Our target is a helix-turn-helix type 11 domain-containing protein from Burkholderiales.

Target sequence: MSMPAHDRLLAILSRNHIGLANAISGDALAKQMGCGARTIRALVLKLRENAVAVCGRPETGYYIANTAEEVDATCKLLETHGLHQLAVAARLRKTTLPELLGQLHLNT

Starting antibody Fv, numbered sequentially along each chain: VH: QVQLVQSGAEVKKPGASVKVSCKGSGYTFTNSNIHWVRQAPGQRLEWIGEIITRVRIKYYNQKFKGRVTLTVDISASTAYMELSSLRSEDTAVYYCARTFPDPSIPNAFEVWGQGTLVTVSS VL: DVVMTQSPLSLPVTPGEPASISCRSSQSLVDGLGNTQLNWYLQKPGQSPQLLIYGASNRFSGVPDRFSGSGSGTDFTLKISRVEAEDVGVYYCMQFYFTEATFGQGTKVEIK

Folding the sequences together gives this model.
Amino acid sequence: MSMPAHDRLLAILSRNHIGLANAISGDALAKQMGCGARTIRALVLKLRENAVAVCGRPETGYYIANTAEEVDATCKLLETHGLHQLAVAARLRKTTLPELLGQLHLNT
Amino acid sequence: QVQLVQSGAEVKKPGASVKVSCKGSGYTFTNSNIHWVRQAPGQRLEWIGEIITRVRIKYYNQKFKGRVTLTVDISASTAYMELSSLRSEDTAVYYCARTFPDPSIPNAFEVWGQGTLVTVSS
Amino acid sequence: DVVMTQSPLSLPVTPGEPASISCRSSQSLVDGLGNTQLNWYLQKPGQSPQLLIYGASNRFSGVPDRFSGSGSGTDFTLKISRVEAEDVGVYYCMQFYFTEATFGQGTKVEIK
């Protein structure tokens, strides 16, 4: 076992699972790799963080993007999620930062 | 017609390098992955490595890691295998072969090049 | 590391007679989709290898129906129902389930 787990997952996906029609379920990937489905989700996240266009979801299947539309759709989902998280953080900062600074007299 | 056509035979001295080409035709080159397999005289087939053409990811047999480099030129529909620090035991016929990335026919070498004889002698 | 073992290594046959080649894997070749990652190739004299059987039992396009593959898990068989002169050559099984592809030693089929 000379390859990190996320690279082994990438090898499986890149060899035989390019495009939506070739999607493989998270459970099938977990079986092939001898791990749990939660681990597969974590490895997919790690591949995405390394700029690998892993598309799909655990229940409908994962695949490597085959078309620019698939890449774009995956990017838009990630952007929407990121903007939502930033919006949540901004609301917390407005509520938490003014109240916290006022209550604790923290310097800025 | 789907074909893989390889460069011609090479004669090399020990310590040199060789670069074998494999040109695909009759299909969209990025719809397949290119494998390299060699066969020394009287020996079994031996897998060298693979390049995933669409994303240029490379996988190597650990025996050759550090001496082999796989590349592609998508615009020329050509894959290359370079083997460095050649030894006499590297004398073999070198084949390219393709797989189609399809889970219903996983990892089958459907089309093979004609082979390239590489002879390493002093 | 997956070890692939073929038997016999040499198989002289009489034309028109059946032939059988065994391939054994040191580990199961069934993947997460239920496919068996075992392929058979024929290398005729002076030629490149050619695919005969994929997924242990599926004939590749253009392969005559006298060729059949069977087996599951670790034990696999290639059968030729009636050997013809054009069937001479070396037969290889190959696995590609794991990180690296591995071939058997080859079985040389020749006419007596």

Nothing here is measured in a lab: every structure and every verdict is a computer prediction.

## Mutant 1

We begin with light-chain D31Y, in CDR-L1, where the aspartate rests against target Q32. The result is a predicted loss, so the starting antibody remains our working design. The mutant cannot be placed reliably on the target, leaving no contacts to explain why.

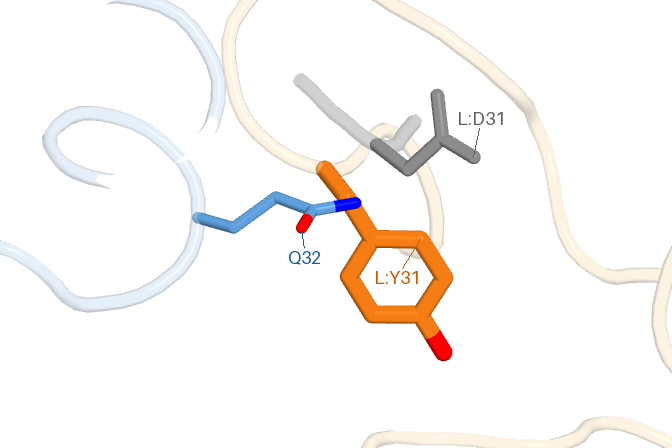
Light-chain D31Y beside target Q32, overlaid on the earlier pose, with the old side chain gray, the new one orange and the target blue. Throughout, dashed lines are the polar contacts of just the one model drawn; the text counts only contacts that most of the models share.

## Mutant 2

Next comes heavy-chain I57V/D102Y. I57, in CDR-H2, lies against target L10, while D102, in CDR-H3, only grazes target N16. This pair ranks lower. With no trustworthy pose, we cannot say which mutation is responsible.

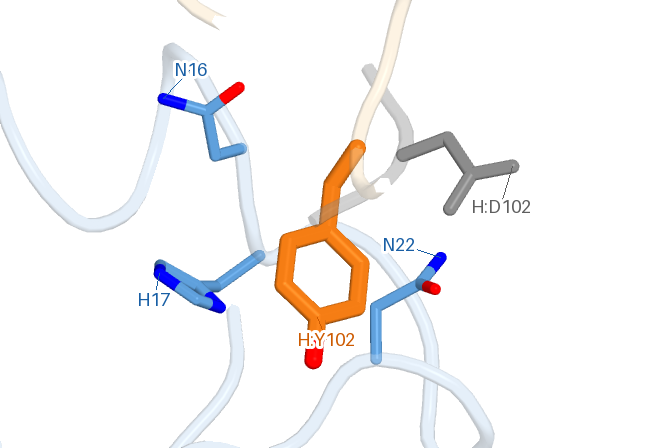
Heavy-chain D102Y with target N16, H17 and N22.

## Mutant 3

Now take heavy-chain D102S alone, replacing that same aspartate near target N16. It is predicted to improve binding and becomes the working design. The serine's backbone hydrogen-bonds to N16, and new bonds join heavy-chain N33 to the target R15 backbone and light-chain G32 to target Q32. Perhaps trading aspartate for serine lets the loop settle closer.

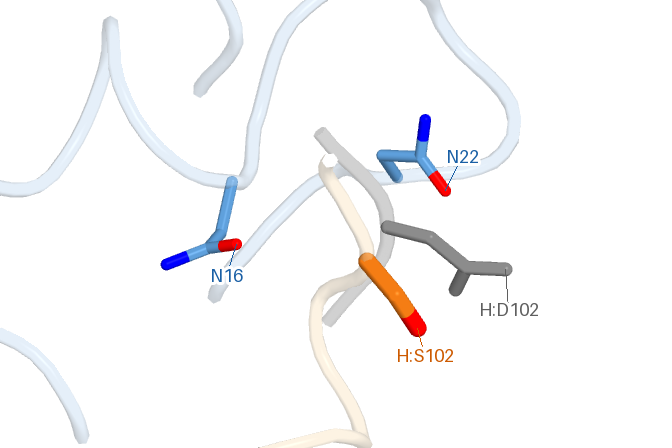
Heavy-chain D102S with target N16 and N22.

## Mutant 4

Heavy-chain I52K/Y59H takes us to CDR-H2. I52 sits against target S14 and R15. Y59 touches target A11 and R15, and hydrogen-bonds to S14 and the backbone of L10 and A11.

We get a large predicted loss and no dependable pose. A lysine might be repelled by R15, and histidine might fall short of tyrosine's partners, but we cannot separate the two.

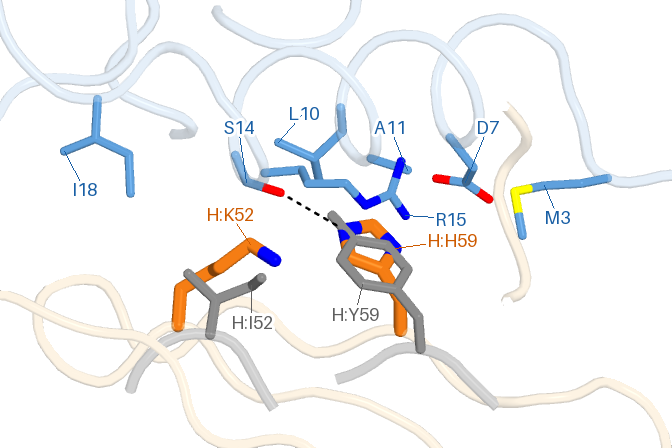
Heavy-chain I52K/Y59H with target residues including L10, A11, S14 and R15.

## Mutant 5

What about heavy-chain S102R with light-chain L33M? The serine bonds to target N16 through its backbone, and the CDR-L1 leucine touches target I24. Predicted binding is essentially unchanged, so we keep the working design. Both contacts survive, although light-chain Y97 loses its bond to target Q32. A contact made through the backbone plausibly leaves some freedom in the side chain.

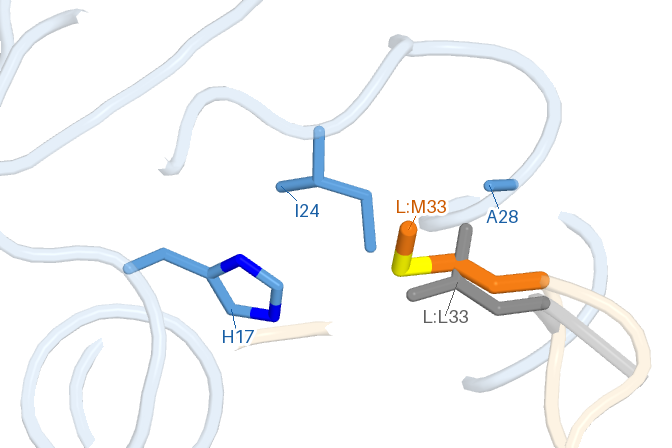
Light-chain L33M with target H17, I24 and A28.

## Mutant 6

Heavy-chain P101N replaces a CDR-H3 proline that just brushes target R15 and N16. This mutant ranks higher, and we carry it forward.

The asparagine hydrogen-bonds to the backbone of target S14 and R15 and nestles against R15 and I18. CDR-L1 shifts from target I24 toward K31, while heavy-chain S102 loses its bond to N16. The likely advantage is that an amide can donate hydrogen bonds, which proline cannot.

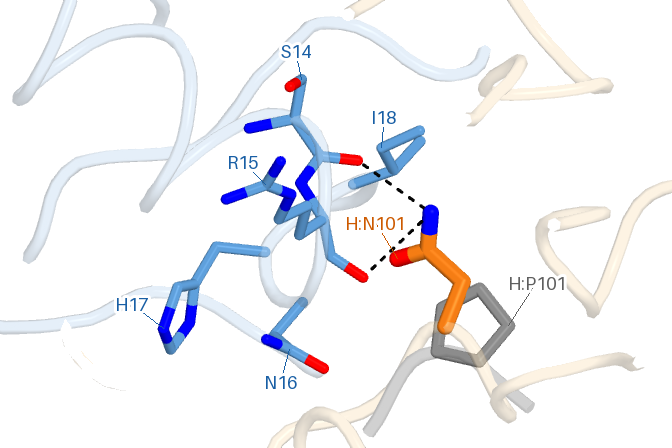
Heavy-chain P101N with target S14 through I18.

## Mutant 7

Here heavy-chain N101M joins light-chain F96W. The asparagine holds the target backbone at S14 and R15, and the CDR-L3 phenylalanine leans on R15. The combination is a far poorer predicted binder.

Tryptophan still meets R15, but methionine hardly reaches R15 or I18, and heavy-chain N33 and R54 lose their hydrogen bonds. Removing the amide is a plausible cause, though the bulkier ring may contribute.

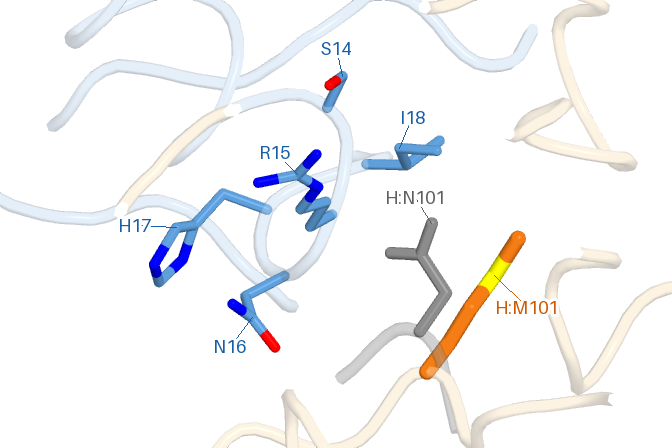
Heavy-chain N101M with target S14 through I18.

## Mutant 8

Consider heavy-chain R54T/P106A. R54, in CDR-H2, lies along target I18 and hydrogen-bonds to N66; P106, in CDR-H3, skims target N16. Together the mutations are predicted to impair binding.

Threonine scarcely reaches the arginine's partners, alanine makes no lasting contact, and heavy-chain N101 loses its bonds to the target backbone. Shorter reach, a looser loop or both could account for this.

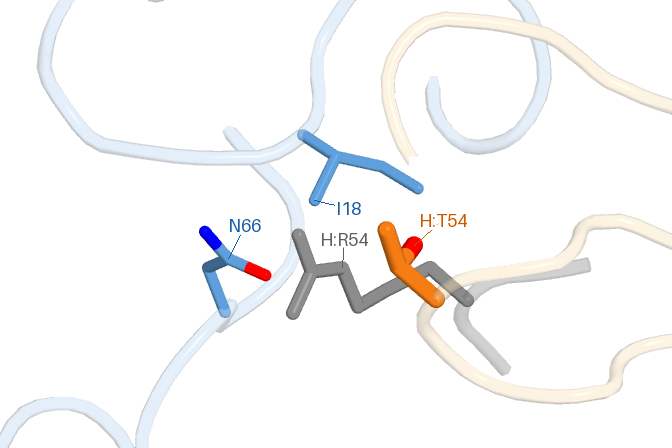
Heavy-chain R54T with target I18 and N66.

## Mutant 9

We turn to light-chain F96L/Y97F, in CDR-L3. F96 touches target R15, and Y97 hydrogen-bonds to the backbone of target Q32. The pair brings a predicted gain and enters the working design.

Leucine keeps the R15 contact, light-chain F97 and F98 now lie against target R8, and heavy-chain S102 regains its bond to target N16. Losing the hydroxyl may free the ring to settle on R8, but neither mutation is tested alone.

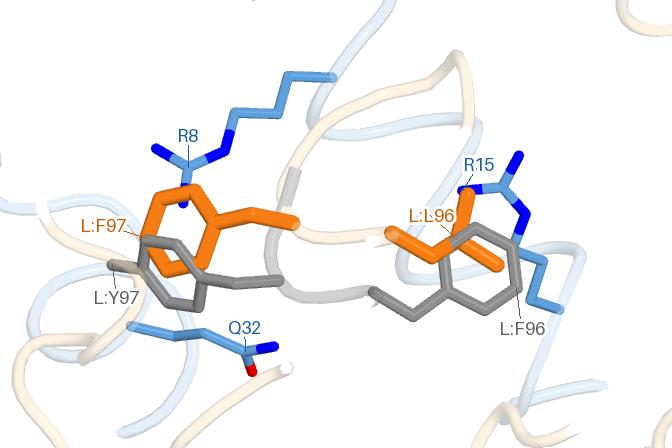
Light-chain F96L/Y97F with target R8, R15 and Q32.

## Mutant 10

Heavy-chain I57Q/P103L changes the isoleucine on target L10 and a CDR-H3 proline tucked against target N16, H17 and N22. It ranks lower than the working design.

Glutamine still touches L10, and leucine keeps N16 and H17 but misses N22. Notice that heavy-chain N101 also loses its bonds to the target backbone, suggesting that CDR-H3 has shifted.

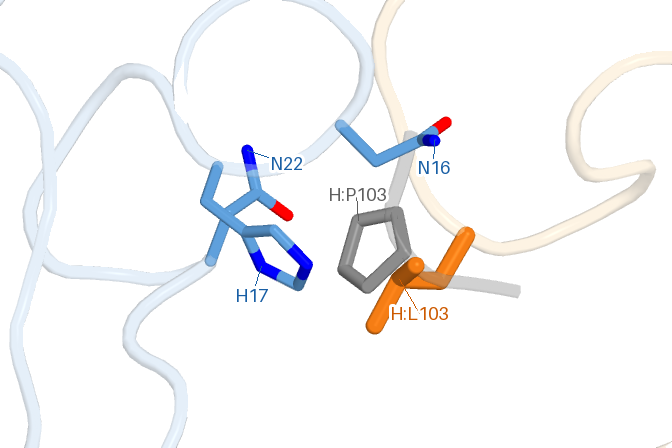
Heavy-chain P103L with target N16, H17 and N22.

## Mutant 11

Suppose we make only heavy-chain P103A, putting a small side chain where proline meets target N16, H17 and N22. That is a predicted loss. Alanine retains just a glancing contact with N16, and heavy-chain N101 again lets go of the target backbone. The proline ring probably supplies both contact surface and loop shape.

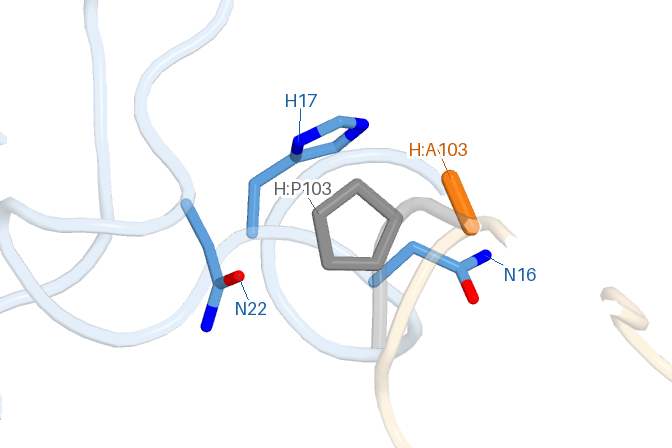
Heavy-chain P103A with target N16, H17 and N22.

## Mutant 12

Heavy-chain N101G removes the side chain that bonds to target S14 and R15 and touches I18. The mutant is a poorer predicted binder. Glycine makes only faint contact with target R15, N16 and N22, and heavy-chain S102 loses its bond to N16. So the earlier gain here seems to come from asparagine itself, beyond simply removing proline.

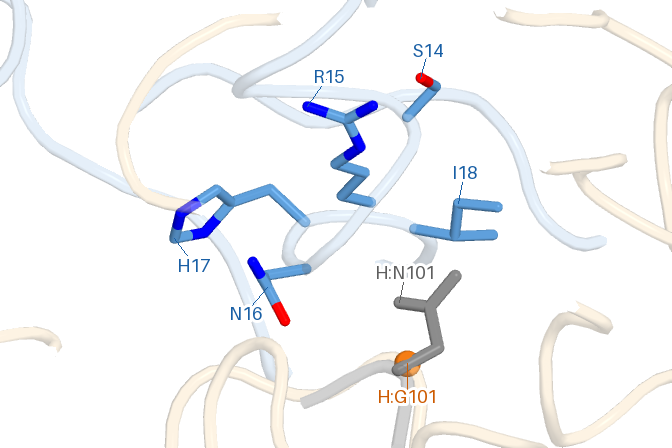
Heavy-chain N101G with target S14 through I18.

## Mutant 13

Now we see heavy-chain P103L by itself, at the proline touching target N16, H17 and N22. It is predicted to impair binding. Leucine again misses N22, while heavy-chain N33 loses its bond to target R15 and heavy-chain N101 its bond to S14. This mutation is therefore costly even without I57Q, presumably because hydrophobic bulk cannot replace proline's constraint on the backbone.

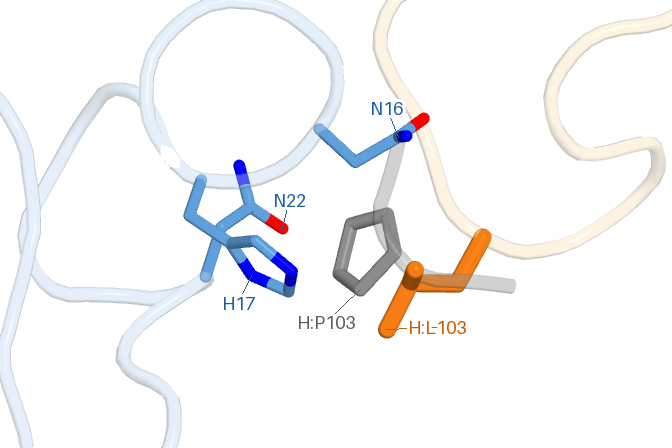
Heavy-chain P103L alone, with target N16, H17 and N22.

## Mutant 14

Heavy-chain N101D puts an acid of similar shape in place of the amide bonded to target S14 and R15. The mutant ranks lower. Aspartate only grazes target R15, N16 and N22, despite the arginine's opposite charge. Backbone carbonyls need a hydrogen-bond donor, and that is probably what is missing.

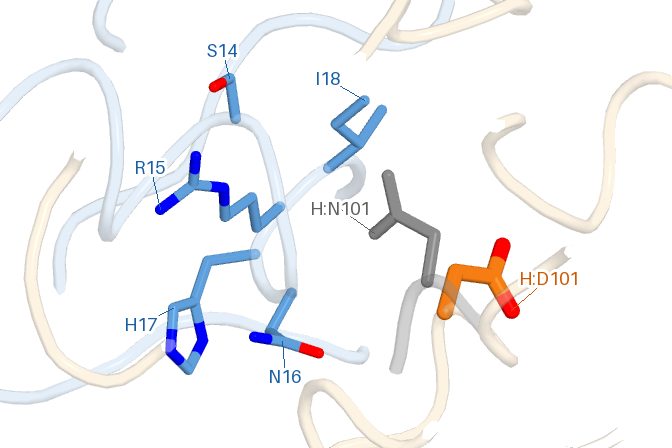
Heavy-chain N101D with target S14 through I18.

## Mutant 15

With heavy-chain P103R, a long, charged side chain replaces the proline against target N16, H17 and N22. We see a predicted loss, and the working design stands.

Arginine does hydrogen-bond to target H17 and the backbone of N22 and A23. Yet heavy-chain N101 loses its bonds to the target backbone, and heavy-chain I57 leaves target L10. The new bonds apparently cannot repay that disruption.

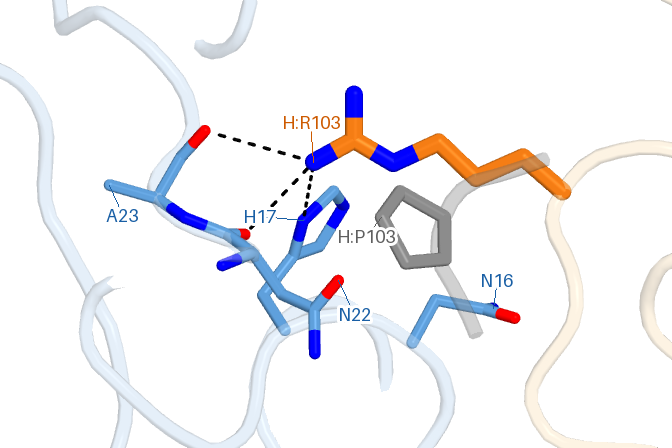
Heavy-chain P103R with target N16, H17, N22 and A23.

## What the predictions favor

The best design is mutant 9, carrying heavy-chain P101N/D102S and light-chain F96L/Y97F. It ranks far higher than the start, with moderate confidence in its predicted interface.

Final sequence: VH: QVQLVQSGAEVKKPGASVKVSCKGSGYTFTNSNIHWVRQAPGQRLEWIGEIITRVRIKYYNQKFKGRVTLTVDISASTAYMELSSLRSEDTAVYYCARTFNSPSIPNAFEVWGQGTLVTVSS VL: DVVMTQSPLSLPVTPGEPASISCRSSQSLVDGLGNTQLNWYLQKPGQSPQLLIYGASNRFSGVPDRFSGSGSGTDFTLKISRVEAEDVGVYYCMQLFFTEATFGQGTKVEIK

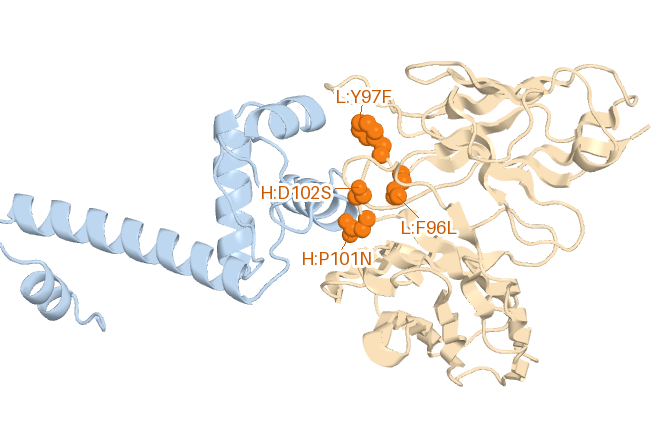
The final complex, with the target pale blue, the binder pale orange and the mutated side chains as orange spheres.

So what does this target want? The predictions favor a binder that surrounds target R15 and bonds to the nearby backbone. Heavy-chain E50 supplies a salt bridge, heavy-chain I52 and light-chain L96 supply nonpolar contact, and heavy-chain N33 and Y59 add hydrogen bonds.

In heavy-chain CDR-H3, they favor asparagine at 101 as a donor, serine over aspartate at 102, where arginine also seems tolerated, and proline at 103. Toward the edges, they favor heavy-chain R54 reaching target N66 and light-chain F97 against target R8, though that evidence comes from paired mutations.

They argue against replacing heavy-chain N101 or P103, and against heavy-chain I52K/Y59H. Above all, be wary of a new contact that costs the hydrogen bonds to the backbone of target S14 and R15.